# Mutating a nanobody against an HTH hxlR-type protein

The target was the HTH hxlR-type domain-containing protein from Candidatus Marsarchaeota group 2.

Target sequence: MQSTSKVCPIVATIHRIGSEWKLIIIRYLMDRPLRFNQLLRLSGADSKTLSRVLRQLEDEGLVRREVISTRPFAVEYSLTEQAQELRPVIEEMRRWGEKWIDLEAEARELAGVIDDA

Starting nanobody (VHH) binder, numbered sequentially along the chain: QVQLVESGGGVVQTGDSLMLSCTVSGHTFNIKSAGWFRQTPRKQREFVAAILFAYDVSIYGNSVKGRFTVSRDNAKNMVYLRMNSLKPEDTAVYFCAVSDRSDAPVDRPDSYDYWGQGTQVTVSS

Predicted structure:
Amino acid sequence: MQSTSKVCPIVATIHRIGSEWKLIIIRYLMDRPLRFNQLLRLSGADSKTLSRVLRQLEDEGLVRREVISTRPFAVEYSLTEQAQELRPVIEEMRRWGEKWIDLEAEARELAGVIDDA
Amino acid sequence: QVQLVESGGGVVQTGDSLMLSCTVSGHTFNIKSAGWFRQTPRKQREFVAAILFAYDVSIYGNSVKGRFTVSRDNAKNMVYLRMNSLKPEDTAVYFCAVSDRSDAPVDRPDSYDYWGQGTQVTVSS
């Protein structure tokens, strides 16, 4: 039996899905398949960013791109079975964030809102 | 080119609930945030609520926190404001607005590029 190279599975998962935009897109696709323009409106990403993230997710086997019509041409994006298995992970991240993060303060910082003292 | 139309305003009594709708049409692909503002008799637009799309973040003005909820329906290009426990002080013209800028503060009117014409909400005692 030969030894094999190893990496921490948590670190490997972070490398695969650990970007803000990847997690945002995965979260929306967990509810249902979506078209590119629906993802644009939902996420608020610009089209260049969304295209790059979707291609990365597709290359990693997490998102499937399907042509659902050719007249008119229409494409949907969906999570693969592998990616759907991330649902409990995403849910646990949500629970941890609700418990430990001051979500109102985080929301205000992300939204650029400055409190009056 | 983005057009906004508010609806759902009216006359209600103290303690009632009301839901305002904002229909967003046109080139909506680059919209990053949506906000609700109101204009009182003093004529200054007061921040009510906003939603920042990328992070699914909702922000509320202090006077409405706990009573109002902002939300959206992306399938219909709609933004909503549910107003519960209405008070006479909530009487105003309510405006929806959207921004295509990612770094602009959501609670400032000058952060928003496109505005609706407003809908009147009147809360009687």

All structures and effects described here were predicted by computation and assessed at the binding interface, not measured.

## The CDR1 and CDR2 loops

The first mutant changed the binder's F to D at position 29, in CDR1. The starting binder could not be placed reliably on the target, so F29 had no known partners. The predicted verdict was essentially unchanged binding, and the starting design remained the parent sequence. Exchanging an aromatic ring for a negative charge left the placement uncertain.

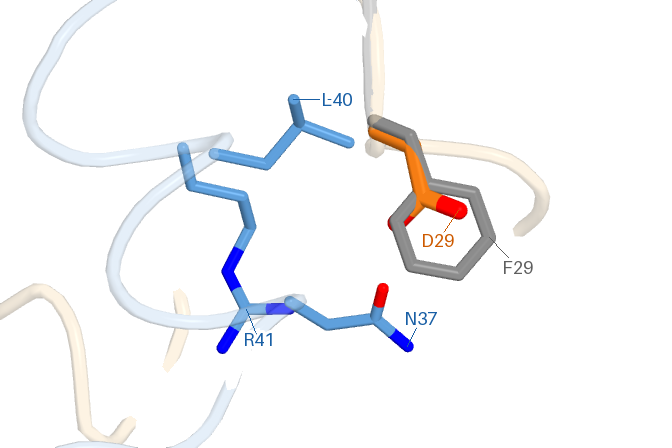
F to D at position 29, with the old side chain in gray, the new one in orange and target residues N37, L40 and R41 in blue. Dashes in these pictures mark polar contacts in a single prediction; the discussion ignores those that don't recur across predictions.

The second mutant combined F to L at position 29 with I to G at position 59, in CDR2, where contacts were also unknown. The expected effect on affinity was detrimental, and both were discarded. No dependable pose emerged. Glycine removes hydrophobic surface and loosens the backbone, but its share of the loss was not isolated.

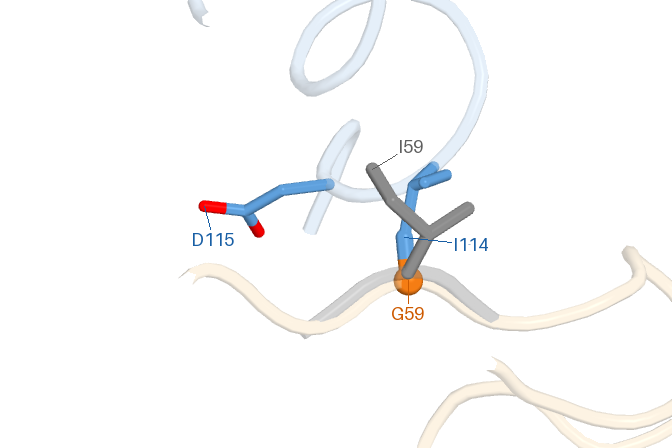
I to G at position 59, with target I114 and D115 and the parent overlaid on the mutant's pose.

Next, CDR2 received A to S at position 54 and V to L at position 57. In this mutant, the modelled interaction with the target was weakened, so the parent sequence stood. Both side chains had grown slightly, but with the orientation unresolved, no contact could explain the result.

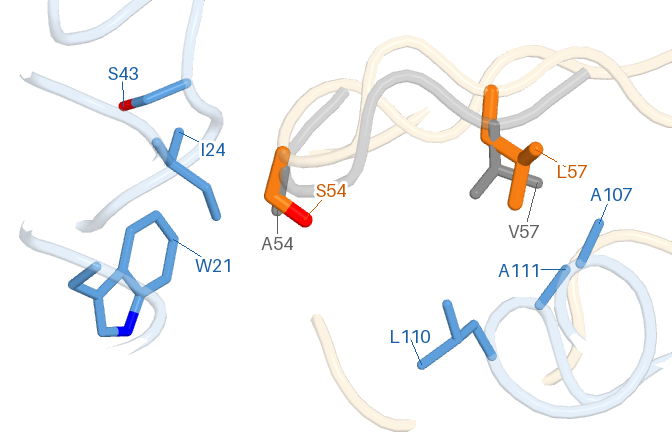
A to S at position 54 and V to L at position 57, with target W21, I24, S43, A107, L110 and A111.

Within CDR1, F to S at position 29 was paired with K to I at position 32. Relative to the parent sequence, the pair was predicted to harm binding and was dropped. It removed a ring and a positive charge without establishing a clear interface.

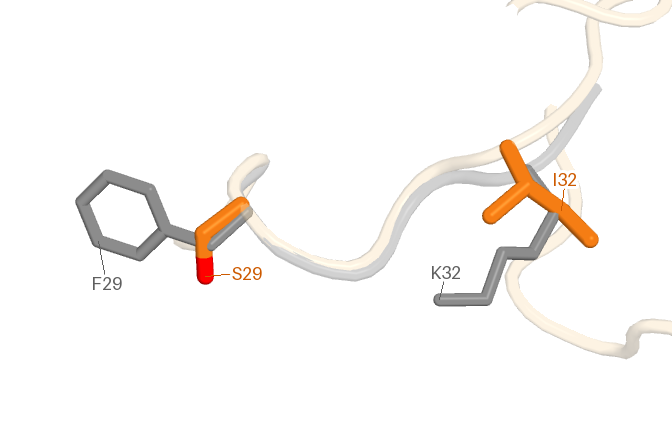
F to S at position 29 and K to I at position 32, with the parent overlaid on the mutant's pose and no target residue nearby.

Another mutant joined L to H at position 52 with V to L at position 57. Introduced into this binder, they were a setback for predicted binding and were not kept. The pose remained doubtful. L57 had now appeared in two poorer mutants, though never alone.

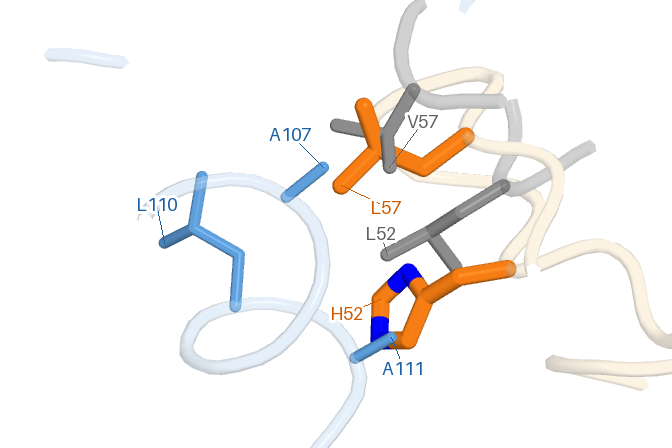
L to H at position 52 and V to L at position 57, with target A107, L110 and A111.

I to L at position 31 was then tested with Y to V at position 55. Where these mutations were made, the computed affinity slipped, and neither was retained. Losing the tyrosine's ring and hydroxyl was the larger chemical change, but there was no trustworthy pose to tie it to the outcome.

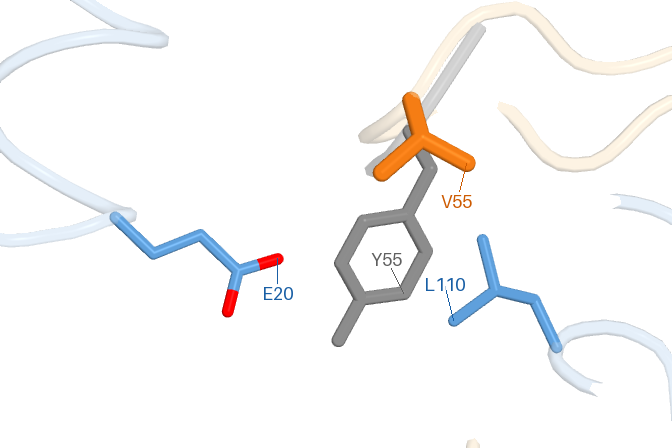
Y to V at position 55, with target E20 and L110.

The following mutant carried F to Y at position 53 and D to S at position 56, both in CDR2. The computed verdict was little change in binding, and the parent sequence was kept. Adding a ring hydroxyl and removing a charge did not settle the binder's placement.

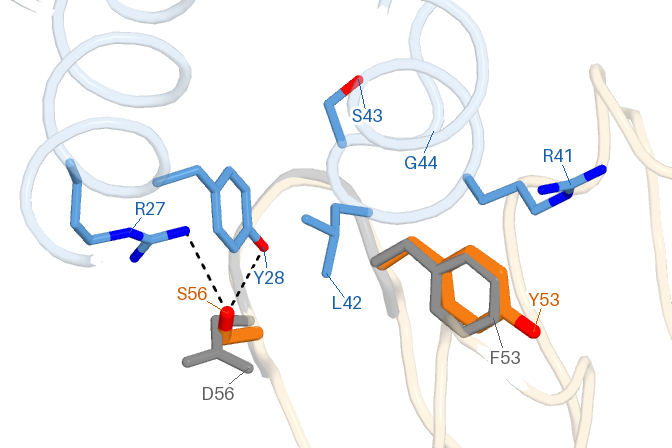
F to Y at position 53 and D to S at position 56, with target R27, Y28 and R41 through G44.

## CDR3 and its neighbouring loops

In CDR3, P to D at position 105 accompanied V to L at position 106; neither original residue had assignable contacts. The predicted effect on affinity was unfavorable, and the pair was set aside. Replacing proline may have made the loop more flexible, although the uncertain pose offered no confirmation.

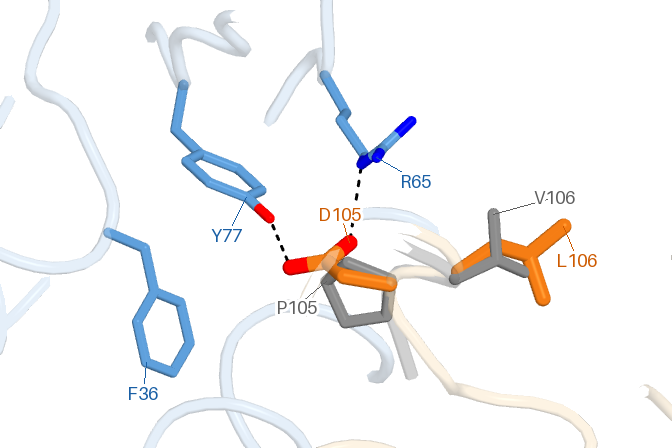
P to D at position 105 and V to L at position 106, with target F36, R65 and Y77 and the parent overlaid on the mutant's pose.

F to Y at position 53 was next examined alone. In this mutant, the predicted interaction was roughly preserved, and the parent sequence stayed. The extra hydroxyl seemed to matter little while the binder lacked a defined site.

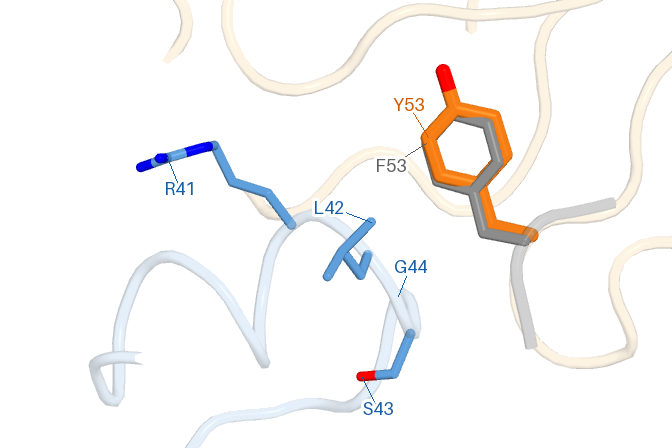
F to Y at position 53, with target R41, L42, S43 and G44.

K to S at position 32 was combined with D to W at position 56. Compared with the parent sequence, the pair was expected to be about neutral for binding and was not adopted. Removing two opposite charges and adding a large ring still gave no reliable pose.

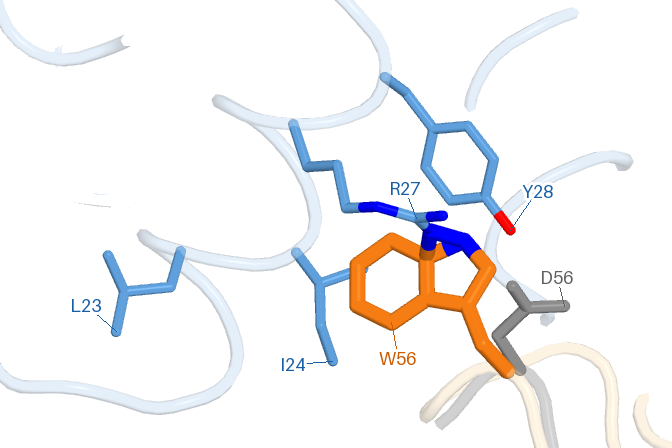
D to W at position 56, with target L23, I24, R27 and Y28.

CDR2 then received V to Q at position 57 and I to W at position 59. Their introduction set back modelled binding, so both were discarded. The larger side chains may have been harder to accommodate, but the placement was too uncertain to identify a clash.

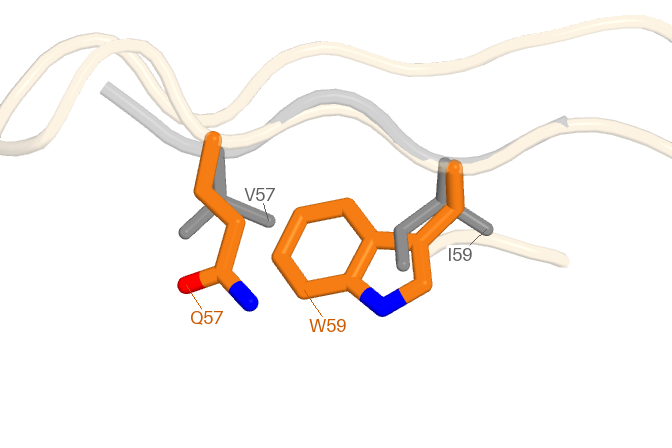
V to Q at position 57 and I to W at position 59, with the parent overlaid on the mutant's pose and no target residue nearby.

Y to E at position 55 exchanged an aromatic side chain for an acidic one. With this mutation, predicted affinity fell, and Y55 was retained. Contacts again could not be assigned. Together with the earlier valine mutant, the result suggested that tyrosine supplied something both replacements lacked.

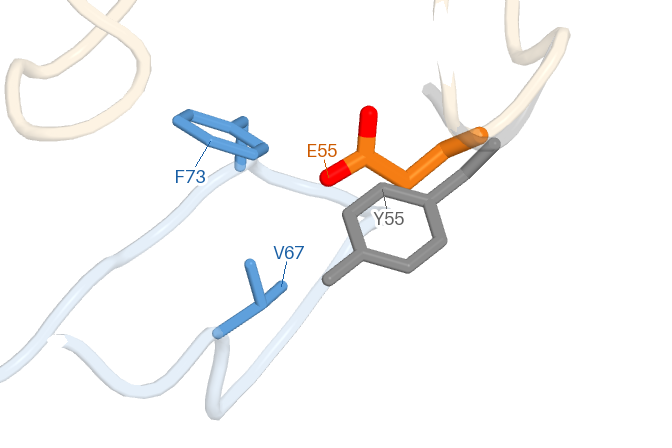
Y to E at position 55, with target V67 and F73 and the parent overlaid on the mutant's pose.

A to K at position 54, in CDR2, was paired with D to G at position 103, in CDR3. Neither original residue had known partners. The predicted verdict was greatly improved binding, and this mutant became the parent sequence.

The binder now had a well-defined pose. Its K54 formed a salt bridge with target E20, lay against target W21 and I24, and shared a backbone-to-backbone hydrogen bond with target S43. Lysine suits such a site because its hydrocarbon stem can cover nonpolar surface while its charged tip reaches an acid. Binder G103 made no consistent contact, so K54 was the more obvious explanation. However, the mutations were not separated, and lost charge or added flexibility in CDR3 could also have contributed.

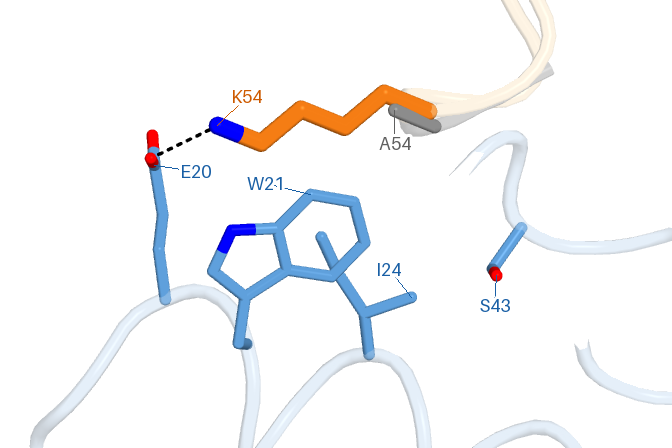
A to K at position 54, with target E20, W21, I24 and S43.

## The target helix around A107

The next mutation was V to A at position 57, where the binder's valine had rested against target A107. The expected effect on affinity was beneficial, and A57 entered the parent sequence. Alanine kept the contact with target A107, while binder Y60 gained a backbone hydrogen bond to target R108. The smaller side chain probably let this stretch of the binder settle closer to the helix. That reading was consistent with the poorer leucine and glutamine mutants, although each had carried a second mutation and lacked a reliable pose.

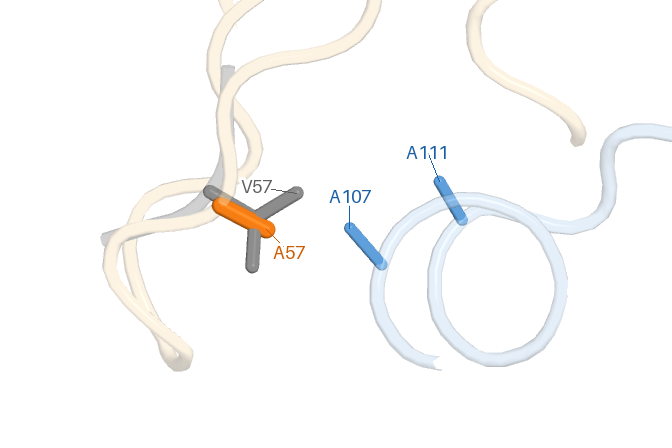
V to A at position 57, with target A107 and A111.

## The target surface from R27 to D46

F to M at position 29 was combined with D to Y at position 56. Binder F29 had lain against target N37, L40 and R41, whereas binder D56 had only grazed target R27 and Y28. In this mutant, the modelled interaction was greatly weakened, and both mutations were rejected.

Binder M29 still met target N37 and L40 but lost R41, and binder Y56 pressed against target Y28. These modest changes did not explain so large a decline. Removing an acid near target R27 might have mattered, although serine and tryptophan at position 56 had been tolerated in double mutants before the pose was defined.

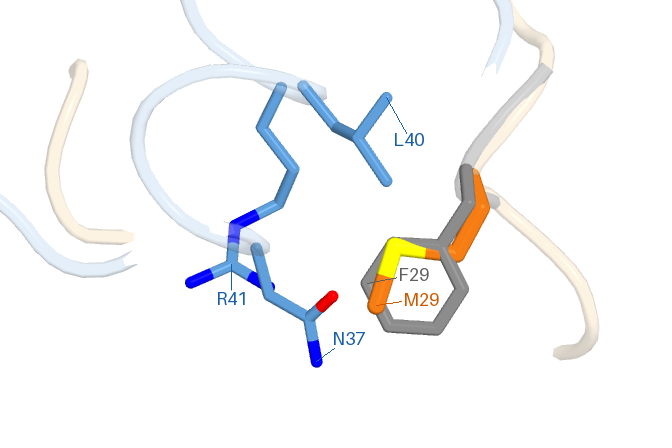
F to M at position 29, with target N37, L40 and R41.

F to L at position 29 was then paired with F to I at position 53. Binder F29 had contacted target N37, L40 and R41, while binder F53 had only brushed target Y28 and R41 through G44. Relative to the parent sequence, the pair was predicted to benefit binding, and both were carried forward.

Binder L29 had no persistent contact, and I53 lightly touched target R41 through G44. Elsewhere, binder L52 gained packing against target L110, as did binder K54 against target E20. The backbone hydrogen bond from binder K54 to target S43 disappeared, along with the packing of binder R72 on target L42. Removing two rings may have let CDR2 seat itself better, but neither mutation could be credited alone.

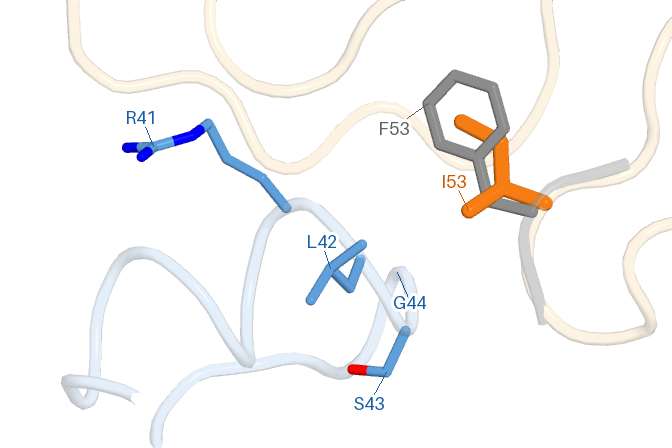
F to I at position 53, with target R41, L42, S43 and G44.

N to G at position 30 was tested with G to N at position 103. Binder N30 had hydrogen-bonded to the backbone of target A45, and binder G103 had no stable partner. Introduced together, they were an approximately neutral change for predicted binding, and the parent sequence stood. Neither new residue held a contact, but binder L29 now lay against target R41. Either the lost hydrogen bond contributed little, or another change, such as this packing, offset it.

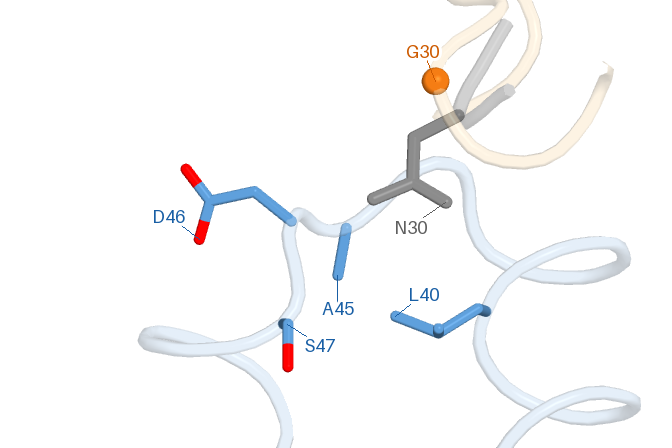
N to G at position 30, with target L40, A45, D46 and S47.

## The interface as a whole

The best design carried F to L at position 29, F to I at position 53, A to K at position 54, V to A at position 57 and D to G at position 103. It was predicted to bind far better than the starting nanobody, through a confidently modelled interface.

Final sequence: QVQLVESGGGVVQTGDSLMLSCTVSGHTLNIKSAGWFRQTPRKQREFVAAILIKYDASIYGNSVKGRFTVSRDNAKNMVYLRMNSLKPEDTAVYFCAVSDRSGAPVDRPDSYDYWGQGTQVTVSS

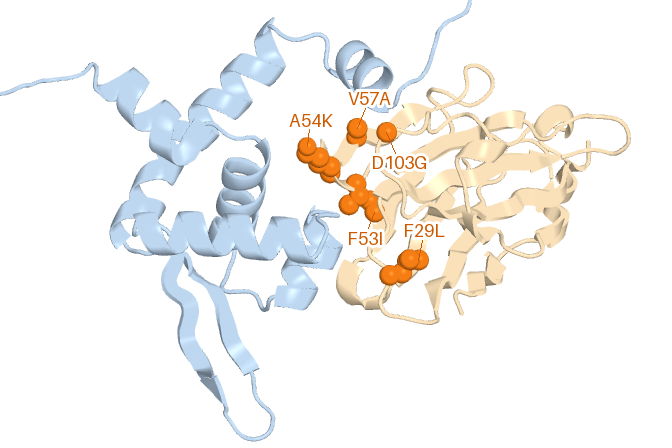
The final complex, with the target in pale blue, the binder in pale orange and the side chains that differ from the start as orange spheres.

The predictions favored an interface centered on the binder's CDR2. A long, positively charged side chain at position 54 matched target E20, W21 and I24, while tyrosine at 55 hydrogen-bonded to target E20 and covered target L110. Aliphatic binder residues L52, A57 and I59 lined the target helix from A107 to A111. The small side chain at 57 was the only gain isolated by a single mutation.

Unchanged binder residues surrounded this center. K32 and K65 formed salt bridges with target D46 and E104, respectively. Binder Y60 hydrogen-bonded to target R108, and binder R72 and N74 engaged target R41 and L42. In CDR3, P105, V106 and D107 covered target A111 through V113.

Overall, the predictions favored keeping lysine at binder position 54, tyrosine at 55 and alanine at 57, with leucine at 29 and isoleucine at 53 as a pair. They disfavored glutamate at 55 and, strongly, methionine at 29 combined with tyrosine at 56. More tentatively, they argued against larger side chains at 57 and against glycine or tryptophan at 59.